The target was the 50S ribosomal protein L7ae from a Bacillota bacterium.

Target sequence: MDKVYSMLGLGIKARSLRPGETACKEAIKKRKCNCVIIAEDASFNTKKKFKNLCDNYDIECLVFGNKYKLGNSIGKGVISSIAVCDYNLGKAIKDLIKYHL

Starting nanobody, numbered sequentially along the chain: QVQLVESGGGLVQAGGSLRLSCAASRRTSLLNVMAWFRQAPGKEREFVAKILLFDGTTTYGDSVKGRFTISRDKGKNTVYLQMDSLKPEDTAVYYCAASPSLNAKRSPEDYDYWGQGTQVTVSS

All structures and binding effects described here were predicted by a model, and experiments might show something different.

## Mutant 1: N32S+D110N

What was modeled in this case was N32S+D110N, and it appeared to enhance binding to the target. In the binder's CDR1, Asn32 had rested against target Val63, which the smaller serine only grazed. Binder position 110, in CDR3, made no steady target contact as either aspartate or asparagine. The contacts did not explain the gain, and neither mutation could be credited alone. Both were carried forward in the running best.

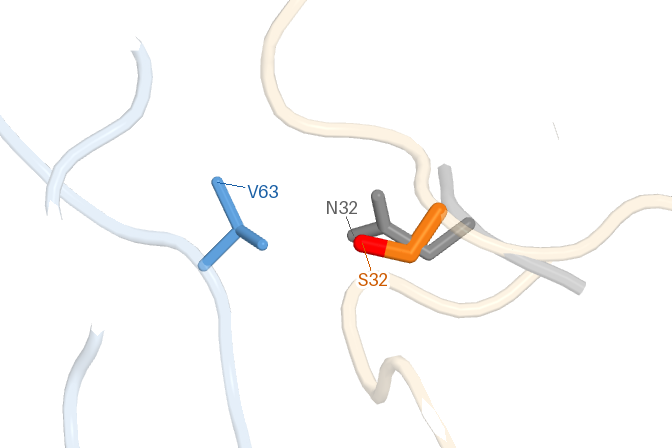
Close-up of N32S near target Val63, with the old side chain in gray, the new one in orange and the target residue in blue. Here and below, any dashes link polar atoms that lie close in one sampled model; the text counts only contacts that most of the models share.

## Mutant 2: S29R

In silico, S29R did not appreciably alter affinity relative to the running best. Binder Ser29, in CDR1, had both packed against target Glu40 and hydrogen-bonded to it. Arginine kept only the packing and formed no salt bridge, despite its complementary charge. Binder Leu31 also lost contact with target Leu101. The mutation was not kept.

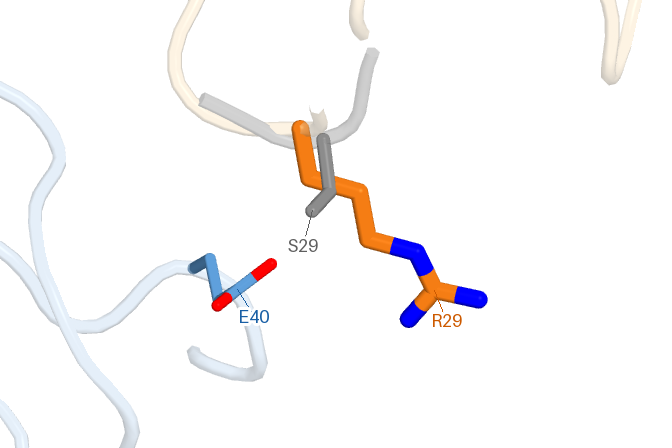
S29R beside target Glu40.

## Mutant 3: L52I

Mutant L52I behaved in the model as a binder roughly equivalent to the running best. At this CDR2 position, isoleucine lay against target Lys51 just as leucine had, suggesting that the branching of the side chain mattered little. Elsewhere, binder Asp55 gained a salt bridge to target Lys48, while binder Leu31 came away from target Leu101. The binder kept Leu52.

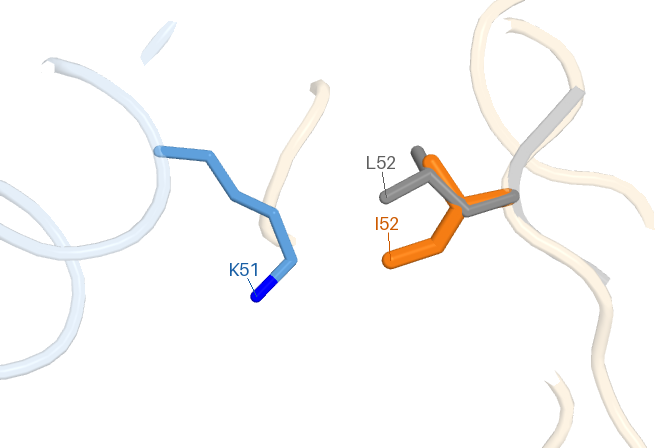
L52I next to target Lys51.

## Mutant 4: L31V

Put simply, L31V was predicted to leave the binder sticking about as tightly as before. Leu31, in the binder's CDR1, had reached target Leu101, whereas the shorter valine found no lasting partner. Neighboring binder Leu30 also stopped packing against target Glu40. Both contacts seemed dispensable in this setting, and the running best stayed as it was.

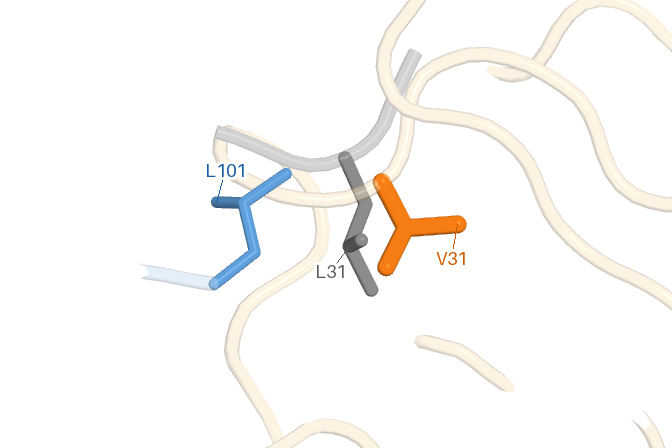
L31V shown with target Leu101.

## Mutant 5: F54R

Under F54R, the interface was predicted to become far weaker. Binder Phe54, in CDR2, had nestled against Phe44, Lys47 and Lys48 on a target helix. With arginine there, the model could not place the binder reliably, so no new contacts could be read. The mutation probably removed useful aromatic packing while bringing a positive charge toward two lysines. It was discarded.

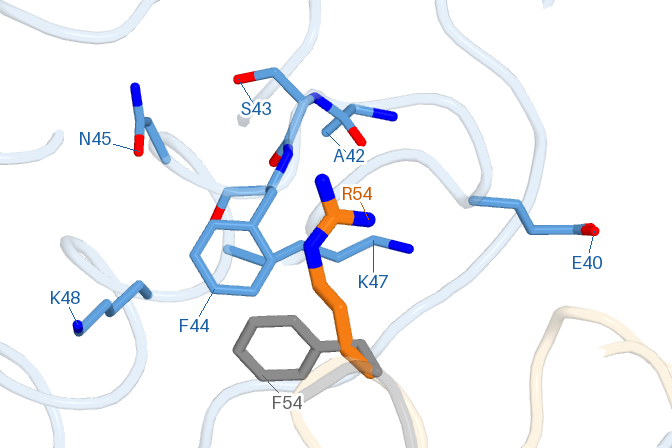
F54R laid onto the earlier design's pose, with target residues including Phe44, Lys47 and Lys48.

## Mutant 6: M34R

The mutation modeled here was M34R, and it appeared to strengthen binding. Neither methionine nor arginine at this CDR1 position made steady contact with the target. Elsewhere, binder Asp55 gained a salt bridge to target Lys48, and binder Tyr113 gained a hydrogen bond to the backbone of target Leu101, while binder Leu31 lost its packing on that leucine.

The effect was presumably indirect, perhaps through the positioning of the loops. The salt bridge alone was a doubtful explanation, since it had also appeared with L52I without a net benefit. M34R joined the running best.

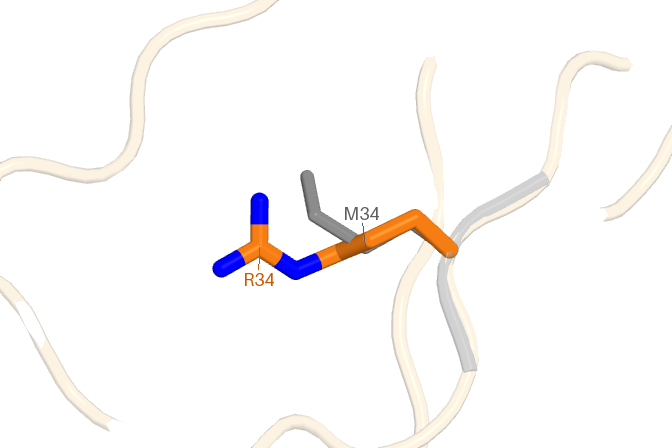
M34R, with no target residue close enough to be drawn.

## Mutant 7: S101E

In silico, S101E lowered affinity sharply. Binder Ser101, in CDR3, had sat against target Glu60 and hydrogen-bonded to it. Glutamate packed against target Glu60, Leu62 and Lys98 and even formed a salt bridge with the lysine, but it lost the hydrogen bond and put two negative charges close together. That repulsion likely outweighed the added contacts, and serine was retained.

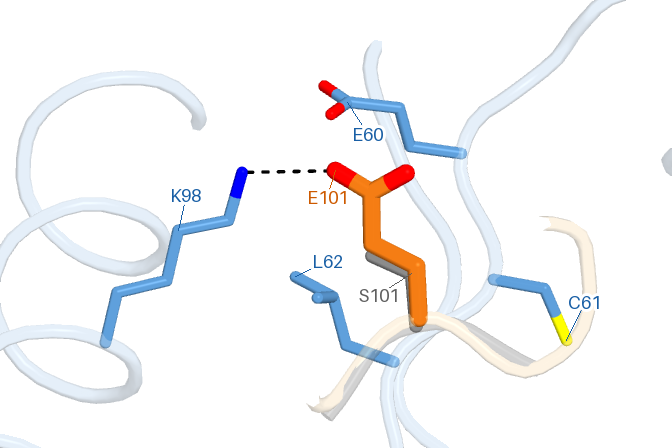
S101E among target Glu60, Cys61, Leu62 and Lys98.

## Mutant 8: S101P

Mutant S101P behaved in the predictions as a severely compromised binder. No dependable binding pose emerged. Proline lacked the hydroxyl with which serine could bond to target Glu60, and its ring may also have distorted CDR3. Together with S101E, this suggested that binder position 101 needed a small hydrogen-bonding side chain. The running best was unchanged.

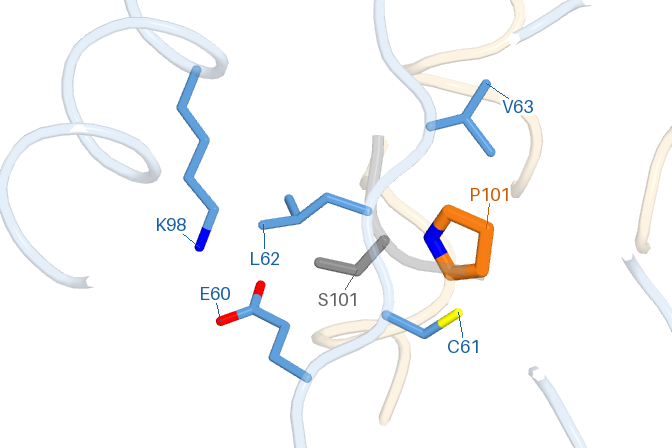
S101P superimposed on the earlier design's pose, with target Glu60, Cys61, Leu62, Val63 and Lys98.

## Mutant 9: L102D

Put simply, L102D made the modeled binder stick far less tightly. Leu102, in the binder's CDR3, had packed among target Lys47, Lys51, Cys61 and Val63, with a backbone-to-backbone hydrogen bond to Cys61. The aspartate mutant could not be positioned with confidence. A short, charged side chain was probably costly to bury against a largely nonpolar patch, even with lysines nearby. Leucine stayed.

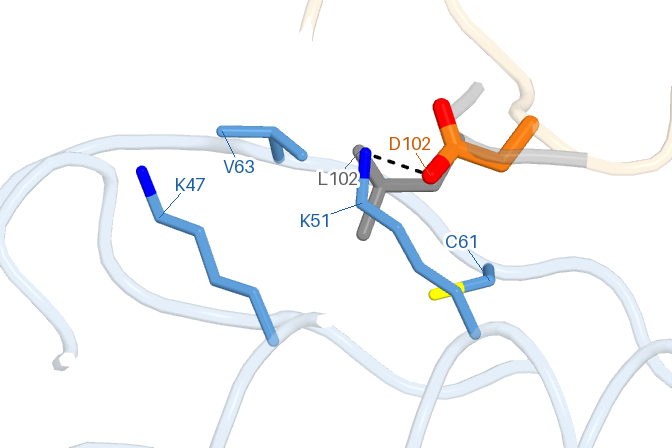
L102D with target Lys47, Lys51, Cys61 and Val63.

## Mutant 10: F54Q

Under F54Q, the computed interface became much weaker. Of the three target residues that binder Phe54 had touched, glutamine kept Lys47 and lost Phe44 and Lys48. The salt bridge from binder Asp55 to target Lys48 went as well. Because a neutral replacement fared badly just as arginine had, loss of the large hydrophobic ring was the likeliest common cause. The mutation was dropped.

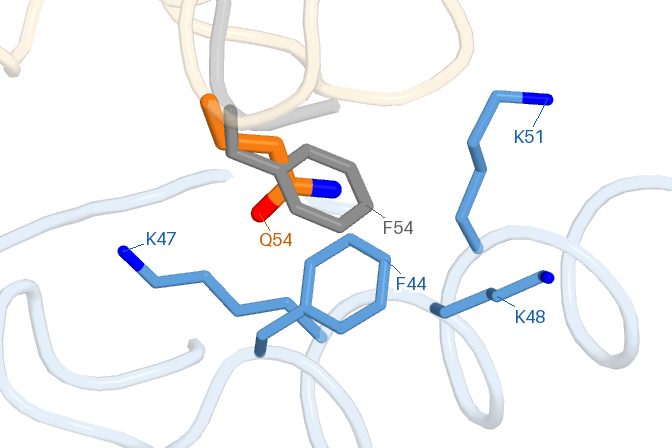
F54Q near target Phe44, Lys47, Lys48 and Lys51.

## Mutant 11: P100D

When P100D was modeled, it appeared to impair binding. Binder Pro100, in CDR3, had packed against target Leu62, Ile97, Lys98 and Leu101. Aspartate lost all of that packing and kept only the backbone hydrogen bond to target Val63, suggesting that a carboxylate suited this mostly hydrophobic surface poorly.

Nearby, binder Ser101 traded its hydrogen bond with target Glu60 for one to the backbone of target Cys61. Binder Leu30 left target Phe64, and binder Tyr113 lost its bond to the backbone of target Lys98. The mutant was set aside.

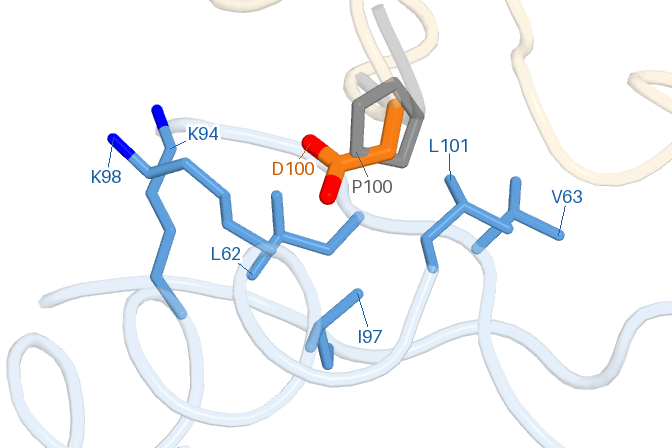
P100D with target Leu62, Val63, Lys94, Ile97, Lys98 and Leu101.

## Mutant 12: N103F

In silico, N103F caused a large drop in affinity. Binder Asn103, in CDR3, had hydrogen-bonded to target Asp55 and to the backbone of target Ile59 and Cys61. Phenylalanine made none of these bonds and lay against target Asp58 and Glu60, an acidic surface that probably offered the ring little in return.

Binder Thr57 gained a hydrogen bond to target Lys48, but binder Leu30 lost target Glu40 and Val63, and binder Leu102 lost target Lys47. Asparagine was retained.

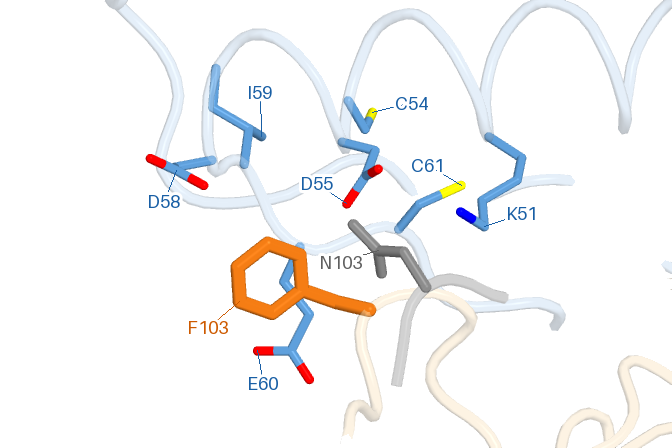
N103F among target residues including Asp55, Asp58, Ile59, Glu60 and Cys61.

## Mutant 13: Y113L

Mutant Y113L was predicted to behave much like the running best. Binder Tyr113, in CDR3, had hydrogen-bonded to the backbone of target Lys98 and Leu101 and packed against the latter. Leucine merely brushed target Leu101, and binder Leu30 lost contact with target Val63. The tyrosine's bonds apparently contributed little overall, but the mutation brought no gain and was not adopted.

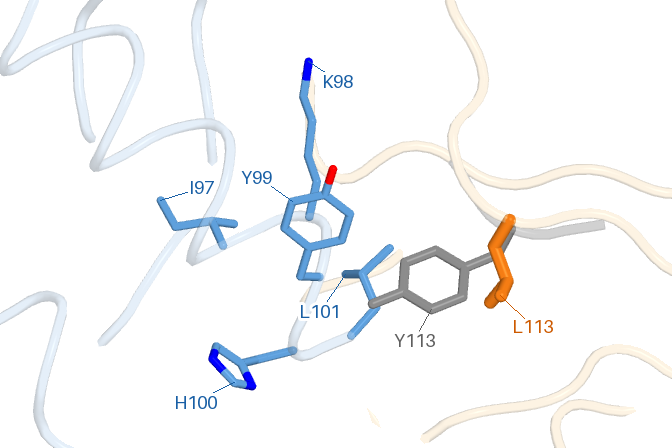
Y113L alongside target Ile97, Lys98, Tyr99, His100 and Leu101.

## Mutant 14: L52V

In short, L52V left the modeled binder sticking about as well as before. Valine still met target Lys51, and binder Phe54 now touched that lysine too. Binder Leu30 lost target Glu40 and Phe64, and binder Tyr113 lost its bond to the backbone of target Leu101. As with isoleucine, this CDR2 position seemed tolerant of another aliphatic residue. The running best kept leucine.

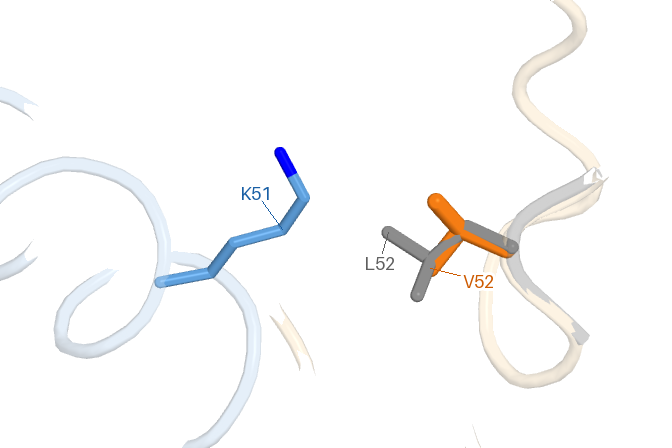
L52V beside target Lys51.

## Mutant 15: P100L

Under P100L, the interface was predicted to become stronger. Leucine at binder position 100 kept proline's packing against target Ile97 and Lys98 and added Lys94, while giving up target Leu62 and Leu101 and the backbone bond to Val63. A longer nonpolar side chain plausibly fitted better along this target helix, where the lysines' hydrocarbon stems offered packing surface.

Binder Gln1 also gained a hydrogen bond to the backbone of target Lys98, and binder Arg26 and Thr28 settled against target Leu101. In exchange, binder Leu102 lost target Lys47, binder Asn103 lost its bond to target Asp55, and binder Tyr113 lost its bond to the backbone of target Leu101. P100L was carried into the running best.

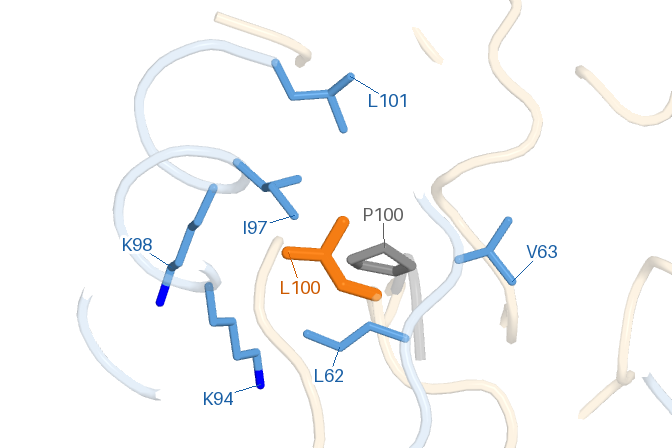
P100L with target Leu62, Val63, Lys94, Ile97, Lys98 and Leu101.

## Mutant 16: L30V+Y113W

What was modeled here was L30V+Y113W, and it appeared to weaken binding. Binder Leu30, in CDR1, had touched target Glu40, Val63, Phe64 and Leu101, but valine reached only Glu40 and Leu101. Tryptophan at binder position 113 preserved the packing against target Lys98 and Leu101 without tyrosine's bond to the Lys98 backbone.

Binder Asn103 regained its bond to target Asp55, while binder Gln1 lost target Lys98 and binder Thr28 and Leu31 lost target Leu101. The earlier tolerance of Y113L cast some suspicion on L30V, but tryptophan's bulk could also have been responsible. Neither mutation was kept.

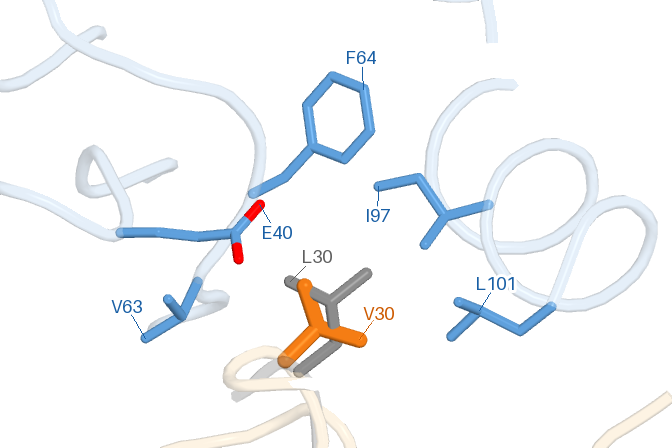
L30V near target Glu40, Val63, Phe64, Ile97 and Leu101.

## Mutant 17: L102E

In silico, L102E lowered affinity for the target. Glutamate preserved leucine's packing against target Lys51, Cys61 and Val63, along with the backbone bond to Cys61. Binder Asn103 gained packing against target Asp55, and binder Asp112 gained a backbone hydrogen bond to target Lys98. However, binder Gln1 lost its bond to that lysine, and binder Arg26 and Thr28 left target Leu101.

Glutamate's longer chain may have imitated leucine better than aspartate had, while its charge still carried a burial cost. The running best stood.

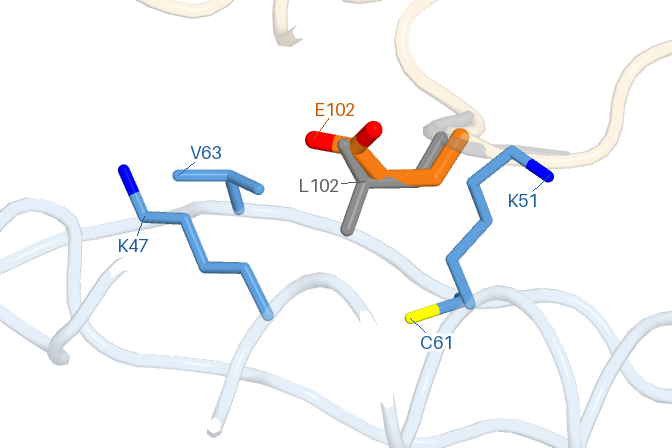
L102E among target Lys47, Lys51, Cys61 and Val63.

## Mutant 18: T28S+L100V

Mutant T28S+L100V behaved in the model as a compromised binder. In the binder's CDR1, Ser28 only skimmed target Leu101, where threonine had packed. In CDR3, valine touched target Lys94, Ile97 and Lys98, as leucine had. Binder Asn103 recovered its bond to target Asp55, but target Lys98 lost both its hydrogen bond from binder Gln1 and its packing with binder Tyr113. Trimming a carbon from each side chain may have loosened the fit, though the two effects could not be separated. Both mutations were rejected.

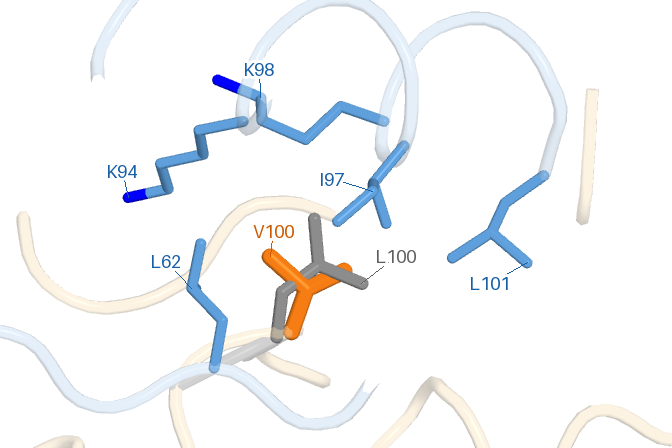
L100V with target Leu62, Lys94, Ile97, Lys98 and Leu101.

## The best design and what the predictions favored

The best design overall was mutant 15, which carried N32S+M34R+P100L+D110N. It was predicted to bind far better than the starting nanobody, and its interface was modeled with confidence.

Final sequence: QVQLVESGGGLVQAGGSLRLSCAASRRTSLLSVRAWFRQAPGKEREFVAKILLFDGTTTYGDSVKGRFTISRDKGKNTVYLQMDSLKPEDTAVYYCAASLSLNAKRSPENYDYWGQGTQVTVSS

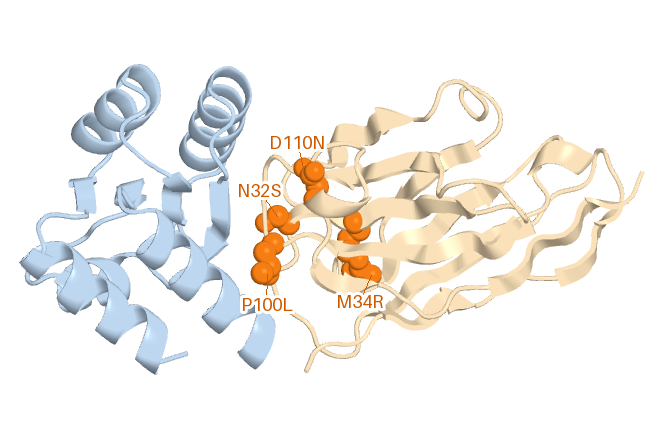
The whole final complex, with the target in pale blue, the binder in pale orange and the side chains that differ from the start as orange spheres.

The predictions favored an interface carried by binder position 54 and the CDR3 stretch from 100 to 103. Three of these positions did best with sizable hydrophobic side chains: Phe54 against target Phe44, Lys47 and Lys48, Leu100 against target Lys94, Ile97 and Lys98, and Leu102 against target Lys51, Cys61 and Val63. The other two did best with compact hydrogen-bonding residues: Ser101 facing target Glu60, and Asn103 engaging the backbone of target Ile59 and Cys61.

Around this core, the model favored M34R and the pair N32S+D110N, although direct contacts explained neither. Binder position 52 accepted leucine, isoleucine or valine, and positions 29, 31 and 113 each tolerated the one substitution tested alone. Shortening binder Thr28, Leu30 or Leu100 looked risky, but that evidence came only from double mutants.

The changes to avoid, by these predictions, were charged or polar replacements at binder positions 54, 100 and 102, glutamate or proline at 101, and an aromatic ring at 103. Although the site was rich in lysines, every acidic residue introduced near them lowered predicted binding, and the model preferred nonpolar side chains packed against them.